Researcher: The surface the binder covers is a compact patch: short helical stretches, the loops beside them and the edge of a strand, with greasy side chains ringed by charged ones. It belongs to a putative beta-lactamase-inhibitor-like, PepSY-like domain-containing protein from Muribaculaceae. Both chains are numbered from their first residue.
Target sequence: MKLSYSIPAFLFTMAAIAVAMPSCDSNEHNDPYTPSRVDAAFNDALKEQFPDAQNVKWERNSEYRVAEFNKNGVGYDVWFDKTTAWAMTEMDYGKDIFLVPDNAVTAAFPKGEYGTWTIDDITHYKQKASEFYVFEVEKAGSADMDVFYTTDGTMIKAIPSDTAPDILPTTSIL
Starting binder, a 65-residue minibinder: SFTREEFKKLREALKKEVREEFAEKAEEEGGEEVEKLMEKALDIVLIAVQRGYIENVLRQAEEEQ

Modelled complex:
């Protein structure tokens, strides 16, 4: 019997309250189609990577076509250039670190300088030559910060959120 | 000690209880104001569980030194 779980005991008290109530699944049905139409080649390119994407909305951003959809609580933006070649994938986890896969970044962020700041947003970027995470974080009395992690869990920079550039397929964060 | 997966399950269980409680309230009082209160309650659950998780990770890191 383990009696040394004082902080988990507090969380167990909250969990005991939750377990005492009847469980209920909330089912939300996605809408079938977006009204936007895009060249069939772009839809084919998307379905190769994401065959189960539903309710896809297509937007134009400069020379790119961007597919937007949600899957399992994660927001996806998938960028294709004008030749239908993949250019970048963004995965937006919102505030919820538990949606992020268990990896070196989720292990490192809590131990880092900004681990105790409030998380406003987490985005995972996959580009042709680079892959990284951006945590948008805040703390009362301080500027909101964008905090950049490489996939090995290294924090490579933190900059004020209002100075952060848009991340395009060609944007370098180094 | 508590694992990341156990915190995730705790968060889901608490969110489910909050939604169930507020569904009963919405039948009694009115949907829009009840929904706004529910969203605030869900944010509180998320924040509390995430802070518990982060504190647990930091404690484990100190114990390994």
């Amino acid at each position: 019997m383990k009696l040394s779980y004082s902080i988990p005991a507090f969380l167990f008290t909250m969990a005991a309250i939750a377990v005492a109530m009847p469980s209920c699944d909330s089912n939300e049905h996605n809408d079938p189609y977006t009204p936007s139409r895009v060249d069939a080649a772009f839809n084919d390119a998307l379905k190769e990577q994401f065959p189960d994407a539903q309710n896809v909305k297509w937007e134009r951003n400069s020379e790119y076509r961007v597919a937007e959809f949600n899957k399992n609580g994660v927001g996806y933006d998938v960028w294709f250039d004008k030749t239908t070649a993949w250019a970048m994938t963004e995965m937006d986890y919102g505030k919820d670190i538990f949606l992020v896969p268990d990896n070196a970044v989720t292990a490192a962020f809590p131990k880092g300088e900004y681990g105790t700041w409030t998380i406003d947003d987490i985005t995972h970027y996959k580009q042709k030559a680079s892959e990284f995470y951006v945590f948008e974080v805040e703390k009362a009395g301080s500027a909101d910060m964008d905090v950049f992690y490489t996939t090995d869990g290294t924090m490579i920079k933190a900059i004020p959120s209002d100075t952060a550039p848009d991340i395009l397929p060609t944007t370098s964060i180094l | 000690s508590f694992t990341r997966e156990e915190f995730k399950k705790l968060r889901e269980a608490l969110k489910k209880e909050v939604r169930e409680e507020f569904a009963e309230k919405a039948e009694e009082e009115g949907g829009e104001e009840v929904e706004k209160l529910m969203e605030k309650a869900l944010d509180i659950v998320l924040i509390a569980v995430q802070r518990g998780y982060i504190e647990n990770v930091l404690r484990q890191a100190e114990e390994e030194q």
What does the binder place on that patch?

Modeller: Two helices. Helix 1 brings R4, F7, K8 and R11 to the target's F98 and the acidic D96 and D102. Helix 2 brings D43, L46, V49, Q50, Y53, I54, V57 and L58, which run from the target's K95 past F98 to P110 and K111. No laboratory measurements stand behind any of this: the structures and the effects on binding are all computed predictions.

Researcher: Step 1 is L14M, in helix 1. Weaker or stronger in the predictions: the binder with this mutation?

Modeller: Neither; predicted binding is about equal, so the incumbent stays as it is. L14 has no steady contact with the target. M14 touches the target's L11 as the pose shifts, but swapping one greasy side chain for another seems to change little.

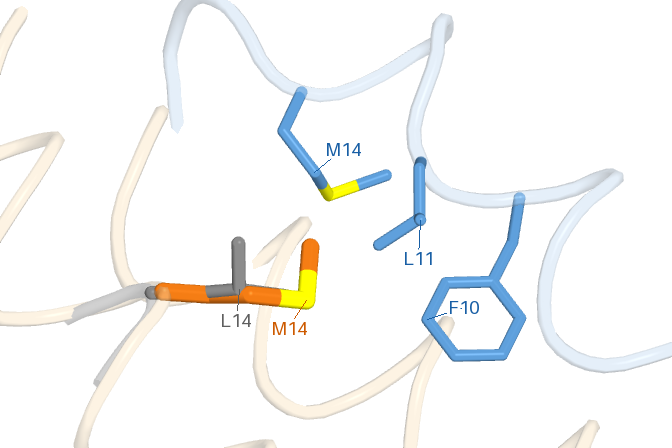
L14M on the binder, old side chain in gray and new one in orange, with the target's F10, L11 and M14 in blue. In every panel, a dashed line is a polar contact in that particular model; some don't hold up in repeat predictions, and the text doesn't count them.

Researcher: Step 2 is E5Q, near the start of helix 1. Pick the right word for the variant's predicted binding: stronger or weaker?

Modeller: Neither; about equal, and E5 stays. Neither the glutamate nor the glutamine has a steady contact with the target, so the loss of a negative charge here has no obvious partner to affect.

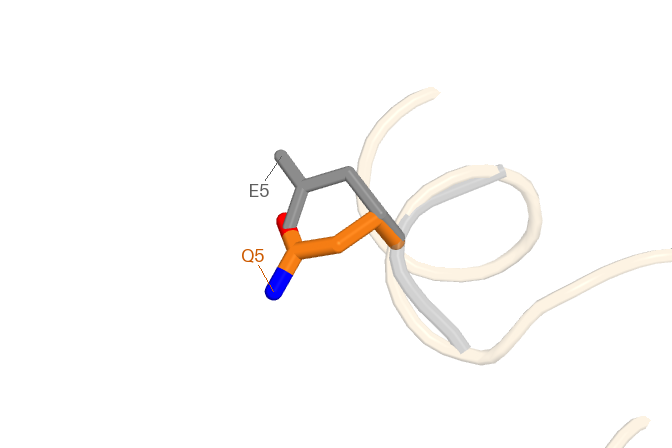
E5Q on the binder, with no target residue close enough to be drawn.

Researcher: Step 3 moves to a residue that does touch the target. Real talk, is R4E bad news for predicted binding?

Modeller: Yes, predicted binding suffers, and R4 stays. R4 hydrogen-bonds to the backbone of the target's I97 and V100 and lies against F98 and D102. With E4, the model finds no pose it trusts. A likely reason is charge: glutamate puts a negative group where the target already has D102.

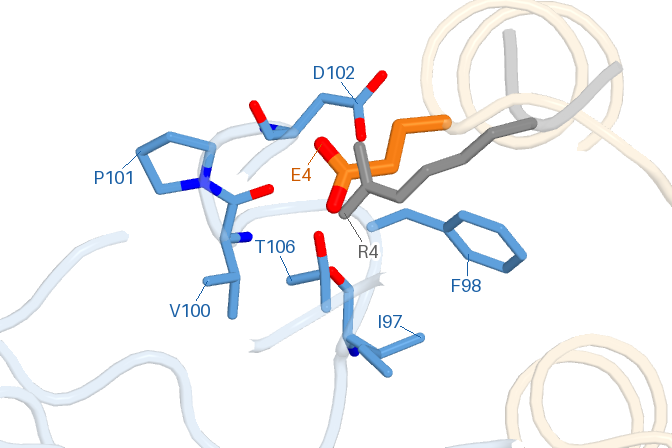
R4E on the binder, with the target's I97, F98, V100, P101, D102 and T106.

Researcher: Step 4 stays at that position with R4F. Is it harmful or helpful to the predicted complex?

Modeller: Helpful; the model ranks it stronger, and F4 joins the incumbent. The arginine's hydrogen bonds go, but F4 packs against the target's I97, F98, D102 and T106. The pose shifts too: K8 now hydrogen-bonds to the backbone of F98 and Y53 to that of T106, while D43 loses its salt bridge with K95. The aromatic ring probably suits this largely greasy spot, though the shift may contribute.

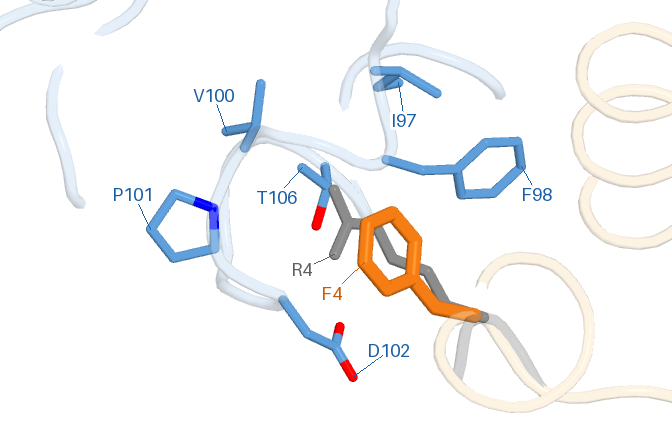
R4F on the binder, with the target's I97, F98, V100, P101, D102 and T106.

Researcher: Step 5 is L58P, toward the end of helix 2. Weaker or stronger, by prediction?

Modeller: Weaker, by a wide margin, so L58 stays. The leucine makes only light contact with the target's P110, K111 and T116, and the variant has no reliable pose. The contact lost is small; the likelier problem is that proline disrupts helices.

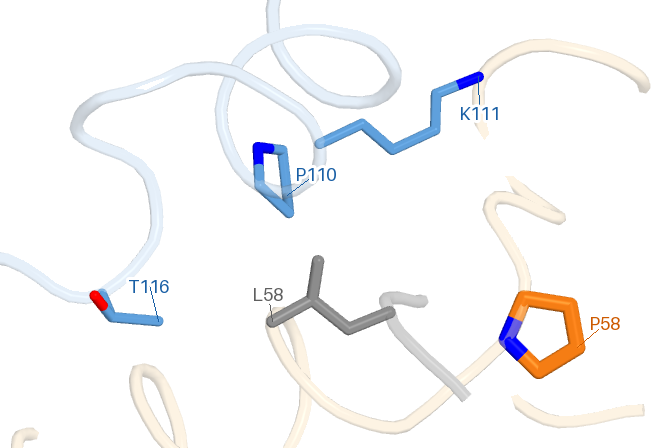
L58P on the binder, with the target's P110, K111 and T116.

Researcher: Step 6 is Q50Y, in the middle of helix 2. Which word fits its predicted binding, stronger or weaker?

Modeller: Weaker, and by a lot; Q50 stays. Q50 hydrogen-bonds to the backbone of the target's K95 and I97 and packs against I97 and F98. The model cannot place Y50 with confidence. Tyrosine is much bulkier, so it may not fit this version of the interface.

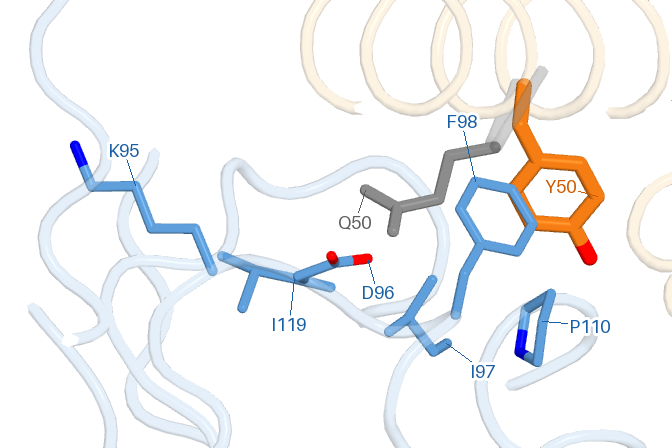
Q50Y on the binder, with the target's K95, D96, I97, F98, P110 and I119.

Researcher: Step 7 pairs L14M with A61L, near the end of helix 2. Real talk, is the pair bad news for predicted binding?

Modeller: Yes, it suffers badly, and neither mutation is kept. L14 has no steady target contact and A61 only grazes the target's K111, so the contacts don't explain so large a drop. L14M alone looked neutral in the starting design, which casts some suspicion on A61L, but the incumbent has since changed and A61L is never tested alone.

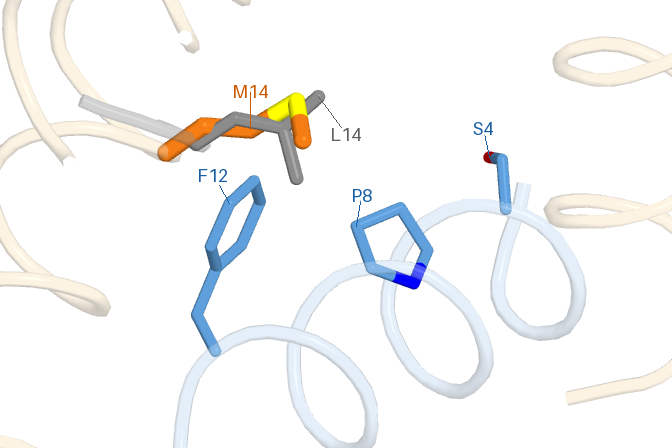
L14M, from the pair L14M and A61L, with the target's S4, P8 and F12.

Researcher: Step 8 is another pair: F22I in helix 1 and R51M in helix 2. Harmful or helpful to the predicted complex?

Modeller: Harmful, strongly so; both original residues stay. F22 has no steady contact with the target, and R51 just reaches T116. Those contacts are too slight to account for the result, and the two mutations can't be separated.

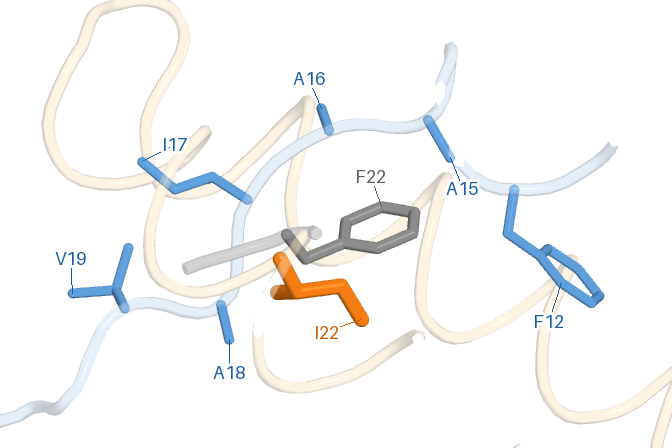
F22I, from the pair F22I and R51M, with the target's F12, A15, A16, I17, A18 and V19.

Researcher: Step 9 is F7Y, in helix 1. Would the binder be weaker or stronger in the predictions?

Modeller: Neither; it ranks about the same, and F7 stays. Both side chains pack on the target's F98. The aromatic ring is kept, and the added hydroxyl gains no listed partner.

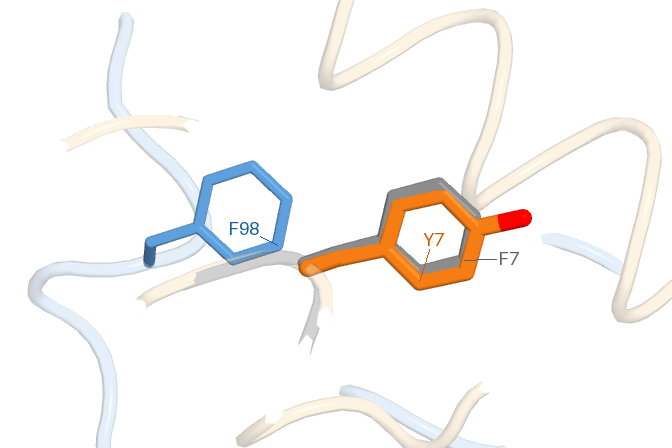
F7Y on the binder, with the target's F98.

Researcher: Step 10 is L46K, in helix 2. Stronger or weaker: which describes its predicted binding?

Modeller: Weaker, by a large margin, so L46 stays. The leucine packs against the target's K95 and D96, and K46 leaves no dependable pose. D96 might have welcomed a positive charge, but K95 would repel it, which may be part of the trouble.

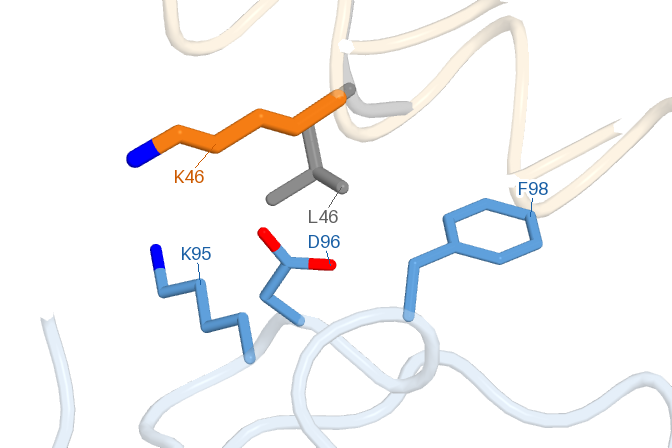
L46K on the binder, with the target's K95, D96 and F98.

Researcher: Step 11 returns to position 50 with Q50A. Real talk, is this one bad news for predicted binding?

Modeller: Yes, very bad news, and Q50 stays. Alanine is too short to replace either the glutamine's hydrogen bonds to the backbone of the target's K95 and I97 or its packing on I97 and F98. Losing them is the likely cause, though the variant has no trustworthy pose to confirm it.

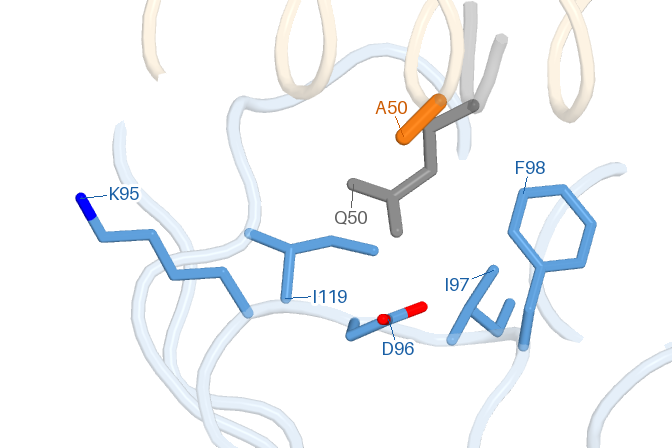
Q50A on the binder, with the target's K95, D96, I97, F98 and I119.

Researcher: Step 12 changes two neighbours in helix 1, F7L and K8V. Is the pair harmful or helpful to the predicted complex?

Modeller: Harmful, and severely; F7 and K8 both stay. F7 packs on the target's F98, while K8 packs there and hydrogen-bonds to its backbone. The pair removes an aromatic ring and a side chain able to make that bond. Either loss could matter, and this step can't say which does.

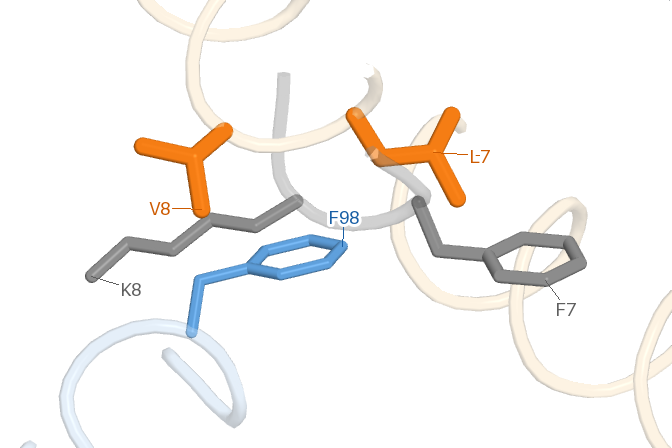
F7L and K8V on the binder, with the target's F98.

Researcher: Step 13 is R11E, also in helix 1. Weaker or stronger, as predicted?

Modeller: Stronger, and E11 joins F4 in the incumbent. The contacts don't explain why. R11 has a salt bridge with the target's D96, whereas E11 sets a like charge close to it. Packing on F98 remains and the pose shifts, but no listed gain offsets the lost salt bridge.

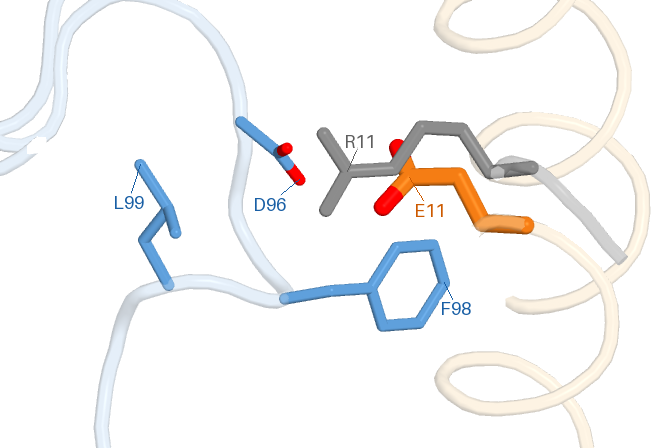
R11E on the binder, with the target's D96, F98 and L99.

Researcher: Step 14 brings back Q50Y, now together with I54V one helical turn along. Stronger or weaker: which word suits the predicted binding?

Modeller: Stronger, and both mutations are carried forward. Q50's backbone hydrogen bonds to K95 and I97 give way to Y50 packing on the target's I97, F98 and I119, with a hydrogen bond to the backbone of G115. V54 still packs on P110, as I54 does. L58 gains packing on K111, while V57 loses P110. The smaller valine may help make room for the tyrosine. But Q50Y alone was tried before E11 was present, so the change of background could matter as well.

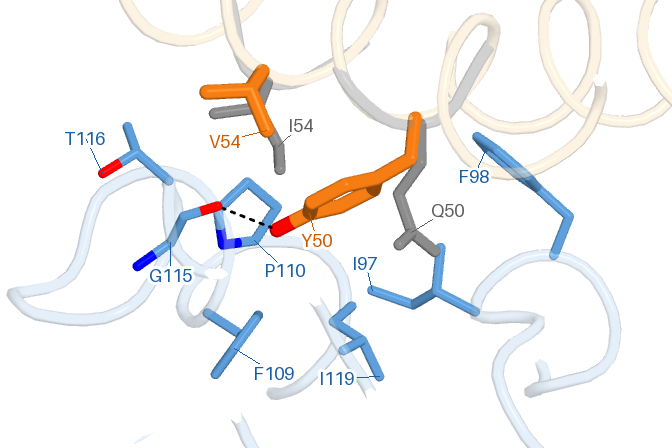
Q50Y and I54V on the binder, with the target's I97, F98, F109, P110, G115, T116 and I119.

Researcher: Step 15 repeats E5Q on this newer incumbent. Real talk, is it bad news for predicted binding?

Modeller: Yes, this time binding is predicted to suffer badly, so E5 stays. The same mutation looked neutral in the starting design. E5 still has no steady target contact and Q5 has no reliable pose, so the contacts offer no reason. The effect of a mutation evidently depends on the design around it.

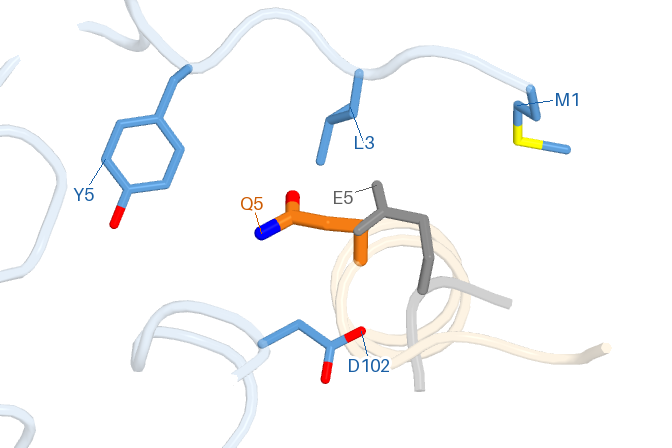
E5Q on the binder, with the target's M1, L3, Y5 and D102.

Researcher: Step 16 pairs K15I in helix 1 with I47Q in helix 2. Harmful or helpful to the predicted complex?

Modeller: Helpful; it ranks stronger, and both join the incumbent. K15 gives up a salt bridge with the target's D96, and I15 only brushes that residue. I47 has no steady contact, while Q47 lightly touches T118. Elsewhere, Y50 gains packing on G115 and V57 on P110. Those gains may outweigh the lost salt bridge, but neither mutation can take the credit alone.

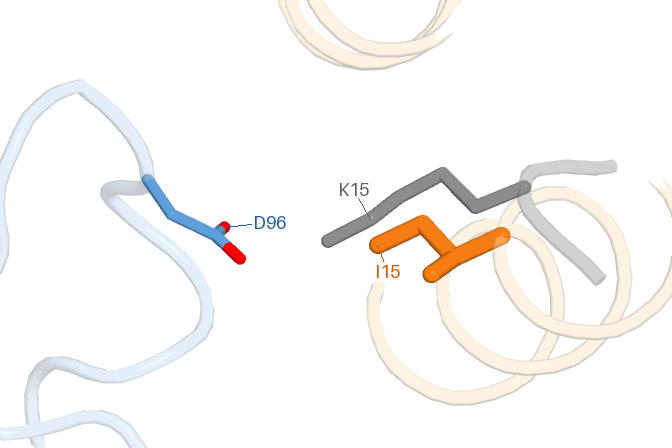
K15I, from the pair K15I and I47Q, with the target's D96.

Researcher: Step 17 is R19H, further along helix 1. Does the model call the binder weaker or stronger?

Modeller: Weaker, by a wide margin, so R19 stays. Neither R19 nor H19 steadily touches the target. The visible losses lie elsewhere: as the pose shifts, Y50 no longer packs on the target's F109 and G115, nor V54 on P110. Those losses fit the result, but how a change at position 19 causes them is unclear.

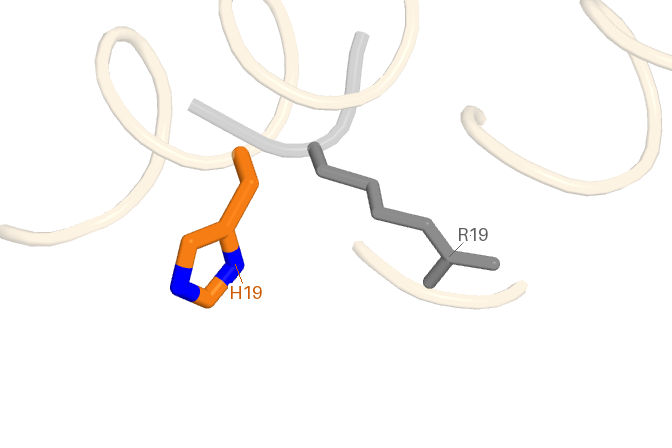
R19H on the binder, with no target residue close enough to be drawn.

Researcher: Which design stands as the overall best?

Modeller: The incumbent from step 16, carrying R4F, R11E, K15I, I47Q, Q50Y and I54V. It is predicted to bind far better than the starting design, and its modelled interface is confident. Whether it binds in reality is unknown.
Final binder: SFTFEEFKKLEEALIKEVREEFAEKAEEEGGEEVEKLMEKALDIVLQAVYRGYVENVLRQAEEEQ

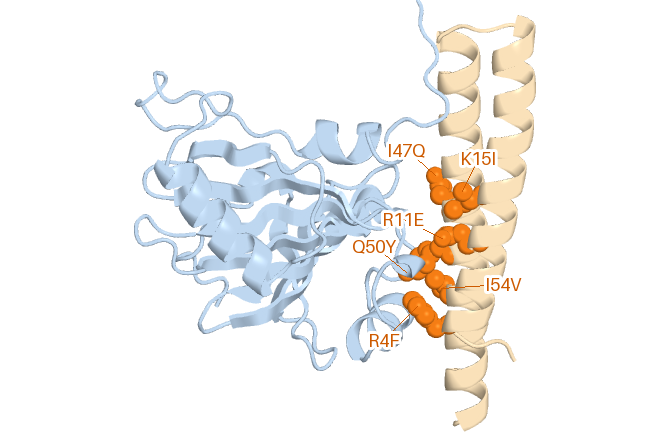
The whole final complex, with the target in pale blue, the binder in pale orange and the side chains that differ from the start as orange spheres.

Researcher: So what does this target want from a binder?

Modeller: Above all, the predictions favor a greasy, partly aromatic surface around the target's F98. In the final model, F4, F7, K8, E11, V49 and Y53 all pack on it. At position 4, phenylalanine is preferred to arginine, and glutamate does worse than either. At position 7, phenylalanine and tyrosine rank alike; leucine appears only alongside K8V, so its own effect is open. Keeping K8 is prudent for the same reason.

On helix 2, the predictions favor leucine over lysine at 46, beside the target's K95 and D96. Position 50 needs a side chain that can both pack and hydrogen-bond: alanine fails, glutamine serves the earlier design, and tyrosine is favored only with V54 and E11 already in place. Y53, V54, V57 and L58 then cover the target's P110 and K111, and proline at 58 is best avoided.

Charge is a less certain guide. D43 pairs with the target's K95 in the final model, yet the predictions favor giving up the salt bridges to D96, at position 11 by itself and at 15 alongside I47Q. Nor is a residue free to change just because it misses the target: R19H ranks far worse, and E5Q goes from neutral to strongly unfavorable as the design changes. The predictions favor retesting such mutations whenever the incumbent changes.